# A nanobody at the surface of proline dipeptidase PepQ

The target was proline dipeptidase PepQ from Mycoplasmoidales, or possibly one domain of it.

Target sequence: MQLYEIKKSKFYSKVFEINSKAQVSKIIEDLKKQHKKASHICSAFVFRDDQGFLNSGYSDDKEPKGSAGLPLWNLISKHNLSNVLIVSIRYFGGVKLGKGPLMRAYLNSGKIALEAYLNN

Starting nanobody: QVQLQESGGGLVQAGGSLRLSCKASGITFSDLVMTWYRQAPGKERELVALIIDEDTSYTVDSVKGRFTISRDNVQNTVYLEMNNLKPEDTAVYYCNAKRFLSLDGYWGQGTQVTVSS

Every structure here was predicted, and every judgment about binding was computed from those models rather than measured.

## CDR1 and target N119

The first step made the CDR1 substitution T35L (numbering is sequential along each chain). The threonine had no stable contact with the target. Introduced into the starting nanobody, T35L produced a predicted gain in binding and became part of the parent sequence, the best design so far. The leucine rested against target N119, probably because its longer side chain spanned a gap that threonine could not.

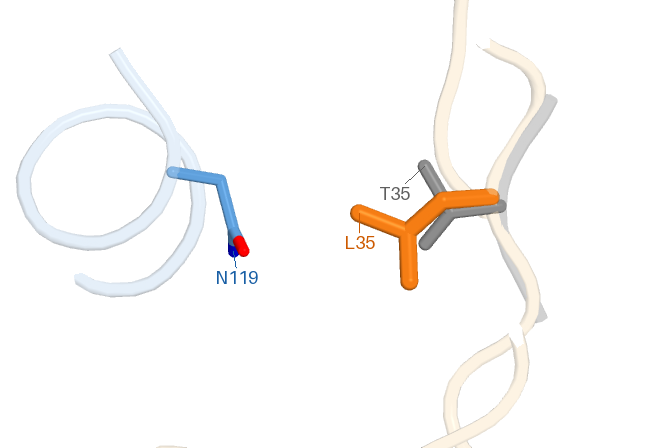
T35L beside target N119, with the old side chain in gray, the new one in orange and the target in blue. Dashes in these pictures mark polar contacts in a single prediction; only those that persist from model to model count as bonds in the text.

## The loops along the target helix

Step 2 combined V33I, I52L, L101D and L103P. Binder V33 had touched target E115, I52 target K111, I112 and E115, and L103 target L118. Binder L101 had lain against target H79, L114 and E115, with a backbone hydrogen bond to E115. The predicted consequence for complex formation was a large loss, and the nanobody could not be placed reliably. An aspartate near target E115 may have been repelled, but no single substitution could be blamed.

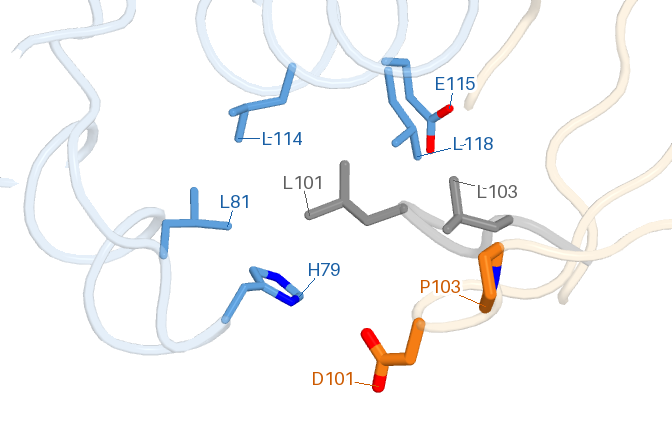
L101D and L103P, laid onto the parent's pose, near target H79, L114, E115 and L118.

Step 3 brought together I52F, T56N, Y58L and L101M. Binder I52 and L101 had flanked target E115, T56 had hydrogen-bonded to target N108, and Y58 had touched target Q2 and I112. The predictions marked the set as a likely major setback. No dependable model of the complex emerged, so contacts could not explain the result.

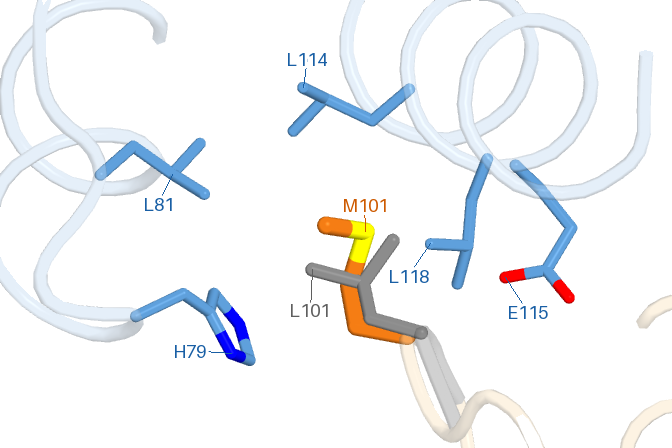
L101M near target H79, L114, E115 and L118.

Step 4, F100Y, added a hydroxyl to a CDR3 ring that sat against target L75, H79, K111 and E115. With it, the modelled nanobody appeared to bind less tightly. The tyrosine hydrogen-bonded to the backbone of target K111 but left L75, while binder L35 lost target N119, and binder I52 and L101 lost their packing against target E115. Accommodating a larger, more polar ring may have shifted its neighbors.

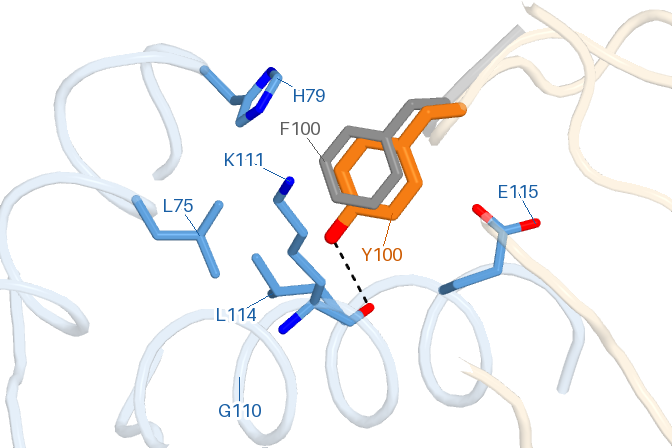
F100Y among target L75, H79, K111 and E115.

Step 5 joined L35T, S57K, K98R and L101G. Binder L35 had met target N119, S57 had grazed target L3 and I112, K98 had formed a salt bridge with target E115, and L101 had covered target H79, L114 and E115. Introduced into the parent sequence, the four produced a large loss in predicted binding, leaving no credible arrangement of the complex. Removing two leucines plausibly cost packing, though their share was not isolated.

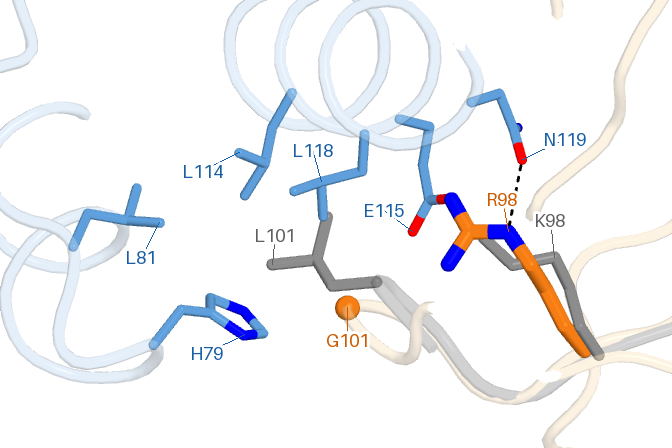
L101G and K98R near target H79, L114, E115 and N119.

## CDR2 and its surroundings

Step 6 tested I52L alone, where the isoleucine had spanned target K111, I112 and E115. Its computed effect on complex formation was a loss. Leucine kept only target K111. Since the two side chains are isomers, the position of the branch probably mattered more than hydrophobicity.

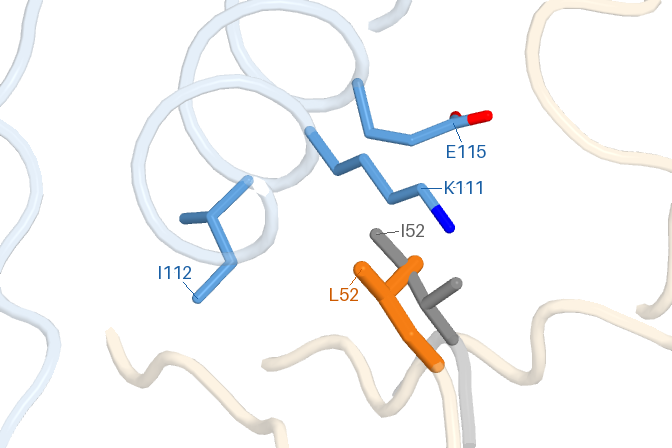
I52L opposite target K111, I112 and E115.

Step 7, T56M, replaced a threonine that hydrogen-bonded to target N108 and touched both it and I112. By prediction this was likely an improvement, and it entered the parent sequence. Methionine gave up the hydrogen bond but reached target Y4 and K111 as well as N108 and I112. Binder D55 and Y58 gained hydrogen bonds to target Y4 and N120, respectively, and framework L47 met target N119, although Y58 left target I112. Broader packing by the long, flexible side chain seemed to outweigh the lost bond.

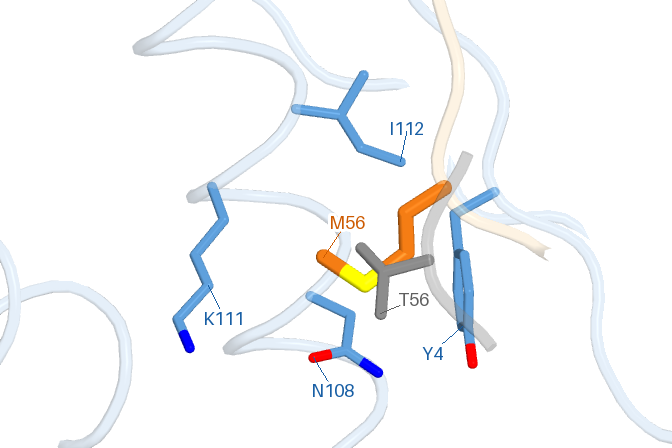
T56M among target Y4, N108, K111 and I112.

Step 8 combined T28I, Y58D, L103R and D104V. Binder Y58 had touched target Q2 and A116 and hydrogen-bonded to N120, and binder L103 had met target L118. The other two had no lasting contacts. With these substitutions, the nanobody appeared in the models to bind more tightly, and all four were carried forward. D58 hydrogen-bonded to and packed against target Q2, binder L50 reached target A116, and I28, R103 and V104 held no steady contact. Pairing a carboxylate with the glutamine amide may have helped, but the credit belonged to the group.

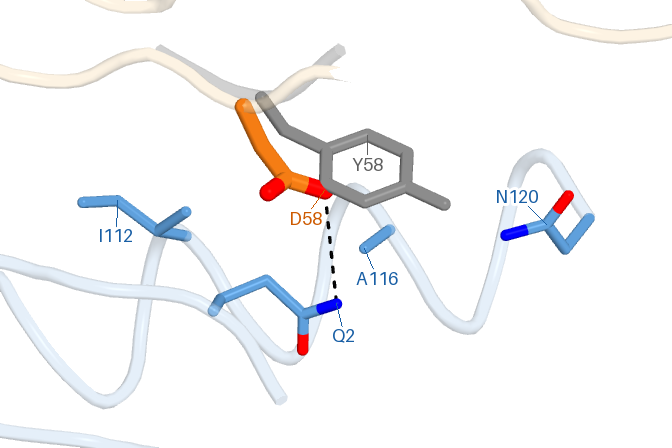
Y58D near target Q2, I112, A116 and N120.

Step 9 comprised L35T, M56T, R99K and R103L. Binder L35 had met target N119, M56 had spanned target Y4, N108, K111 and I112, R99 had brushed target E115, and R103 had no regular partner. Placed in the parent sequence, they produced a large predicted loss in binding. T35 only skimmed target N119, T56 lost target Y4 and K111, K99 made no stable contact, and L103 grazed target L118. Binder L47 left target N119, and the hydrogen bonds to target Y4 and Q2 disappeared, although binder D58 found the backbone of target L3. The shorter side chains at 35 and 56 were plausible causes, given steps 1 and 7.

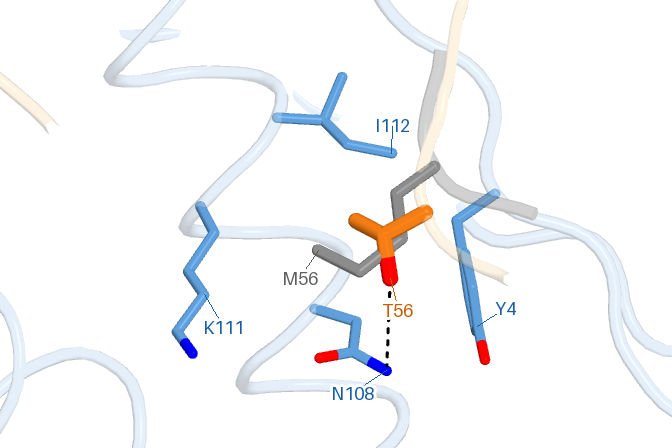
M56T facing target Y4, N108, K111 and I112.

## The helix face from target K111 to N119

Step 10, L35P, changed the leucine lying against target N119. For complex formation, the computed result was a large loss. Proline made no sustained contact, and binder L47 lost target N119, D58 its hydrogen bond to target Q2, and F100 its contact with target L75. Proline has little reach and no backbone NH, so it may also have disturbed the local fold.

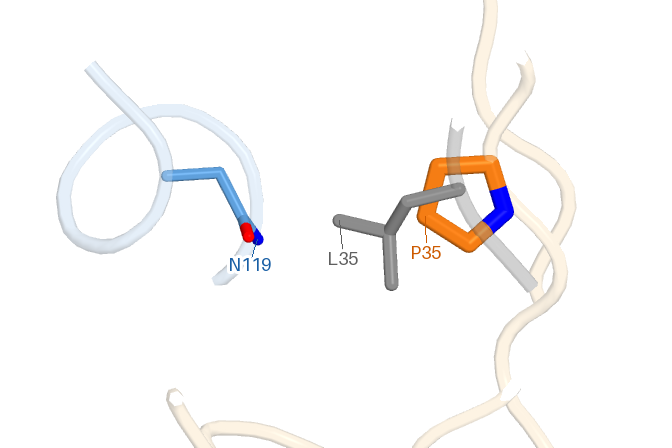
L35P beside target N119.

Step 11, I52V, removed one carbon from the side chain touching target K111, I112 and E115. The calculation made this a likely setback. Valine retained only target E115. Taken with I52L, this suggested that the site needed both the length and the branching of isoleucine.

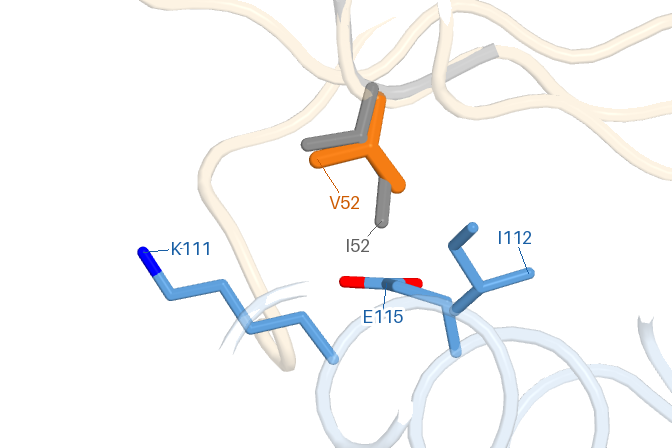
I52V opposite target K111, I112 and E115.

Step 12 grouped L35M, L50I, S57Y and F100I. Binder L35 had touched target N119, L50 target E115 and A116, and F100 target L75, H79, K111 and E115, while S57 had only brushed target L3 and I112. With this set, predicted binding appeared far weaker. The nanobody's position was too uncertain to trace the loss to any one contact.

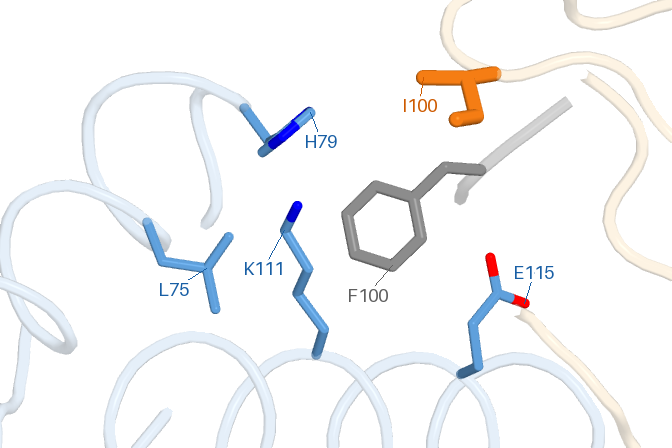
F100I, laid onto the parent's pose, near target L75, H79, K111 and E115.

Step 13, L35Y, put an aromatic ring where leucine met target N119. Introduced into the parent sequence, it produced a large loss in computed binding. Tyrosine touched and hydrogen-bonded to target E115 and N119, but binder Y37 lost a hydrogen bond to N119, L47 its packing there, and D55 its bond to target Y4. The bulky ring probably made its contacts at the expense of existing ones.

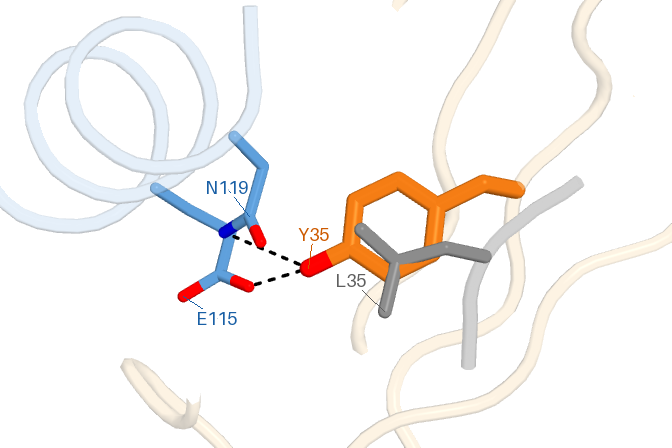
L35Y beside target E115 and N119.

Step 14, L35S, exchanged the same leucine at target N119 for a small polar residue. The expected consequence for complex formation was a large loss. Serine had no persistent contact, and binder L47 also lost target N119. With both smaller and larger residues faring poorly, the site seemed to suit a medium-sized aliphatic side chain.

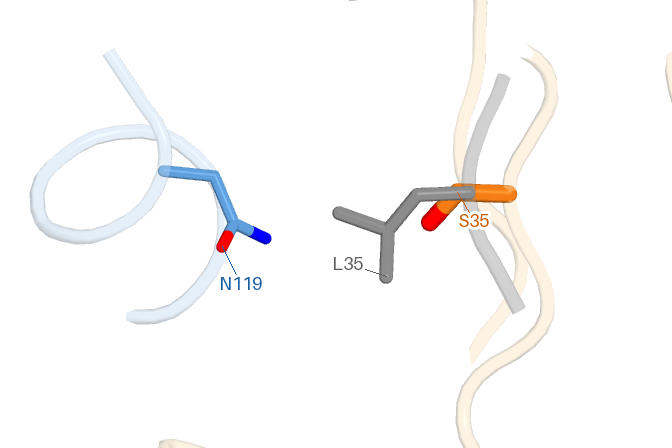
L35S beside target N119.

## CDR3 around target E115 and H79

Step 15, K98R, kept the positive charge of the residue salt-bridged to target E115. According to the predictions, it was likely a severe setback. Arginine preserved the bridge and added a hydrogen bond to target N119, but binder L35 lost that asparagine, L50 lost target A116, and D58 its bond to target Q2. The broader guanidinium group may have crowded the site.

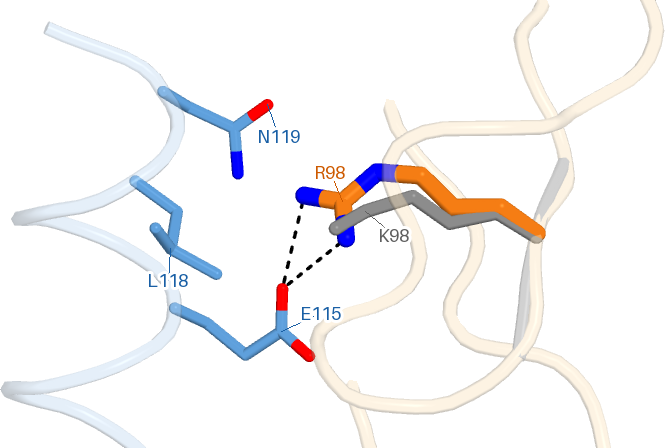
K98R near target E115, L118 and N119.

Step 16, L101F, replaced a leucine set against target H79, L114, E115 and L118. With it, the modelled nanobody appeared to hold the target less tightly. Phenylalanine reached target L81 and kept the backbone hydrogen bond to target E115 but no longer packed against that residue, and binder F100 lost target L75. The rigid ring perhaps displaced the loop.

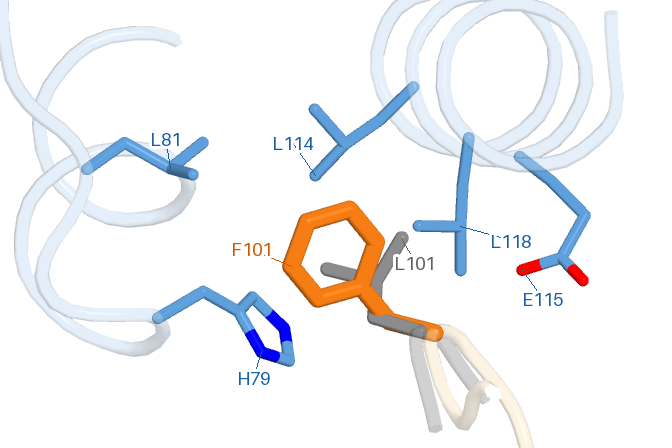
L101F among target H79, L81, L114, E115 and L118.

Step 17, F100W, enlarged the ring that touched target L75, H79, K111 and E115. In the parent sequence, it produced a large predicted loss in binding. Tryptophan kept those partners and added target L114 and a hydrogen bond to the K111 backbone, while binder L101 stopped packing against target E115. F100Y had shown the same bond and the same loss, suggesting that both rings unseated the neighboring leucine, though the contacts did not explain the size of this drop.

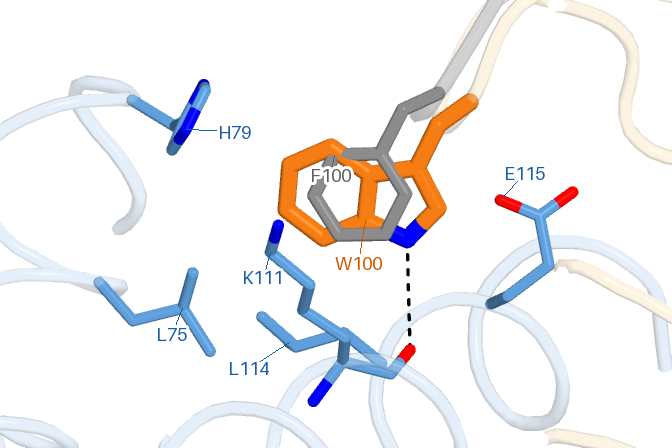
F100W among target L75, H79, K111, L114 and E115.

## The interface as a whole

The best design came from step 8 and carried T28I, T35L, T56M, Y58D, L103R and D104V. It was predicted to bind far better than the starting nanobody, and its interface was modelled with confidence.

Final sequence: QVQLQESGGGLVQAGGSLRLSCKASGIIFSDLVMLWYRQAPGKERELVALIIDEDMSDTVDSVKGRFTISRDNVQNTVYLEMNNLKPEDTAVYYCNAKRFLSRVGYWGQGTQVTVSS

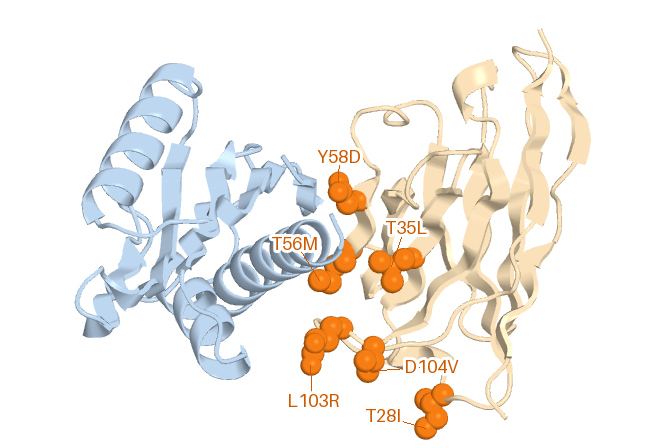
The final complex, with the target in pale blue, the nanobody in pale orange and the side chains that differ from the start as orange spheres.

The predictions favored a binder fitted closely to the target helix from N108 to N119. Target E115 took a salt bridge from binder K98 and packing from V33, L50, I52, F100 and L101. Target N119 was best served by leucine at binder position 35, alongside L47 and the hydrogen-bonding Y37. In CDR2, the models preferred branched isoleucine at 52 and long, flexible methionine at 56, with D55 and D58 supplying polar partners for target Y4 and Q2. In CDR3, they preferred a plain phenyl ring at 100 and leucine at 101.

They disfavored small residues, proline or tyrosine at 35, a shorter or differently branched chain at 52, and extra bulk at 98, 100 or 101. An added hydrogen bond at 35, 98 or 100 did not pay in predicted binding when neighboring contacts were lost with it.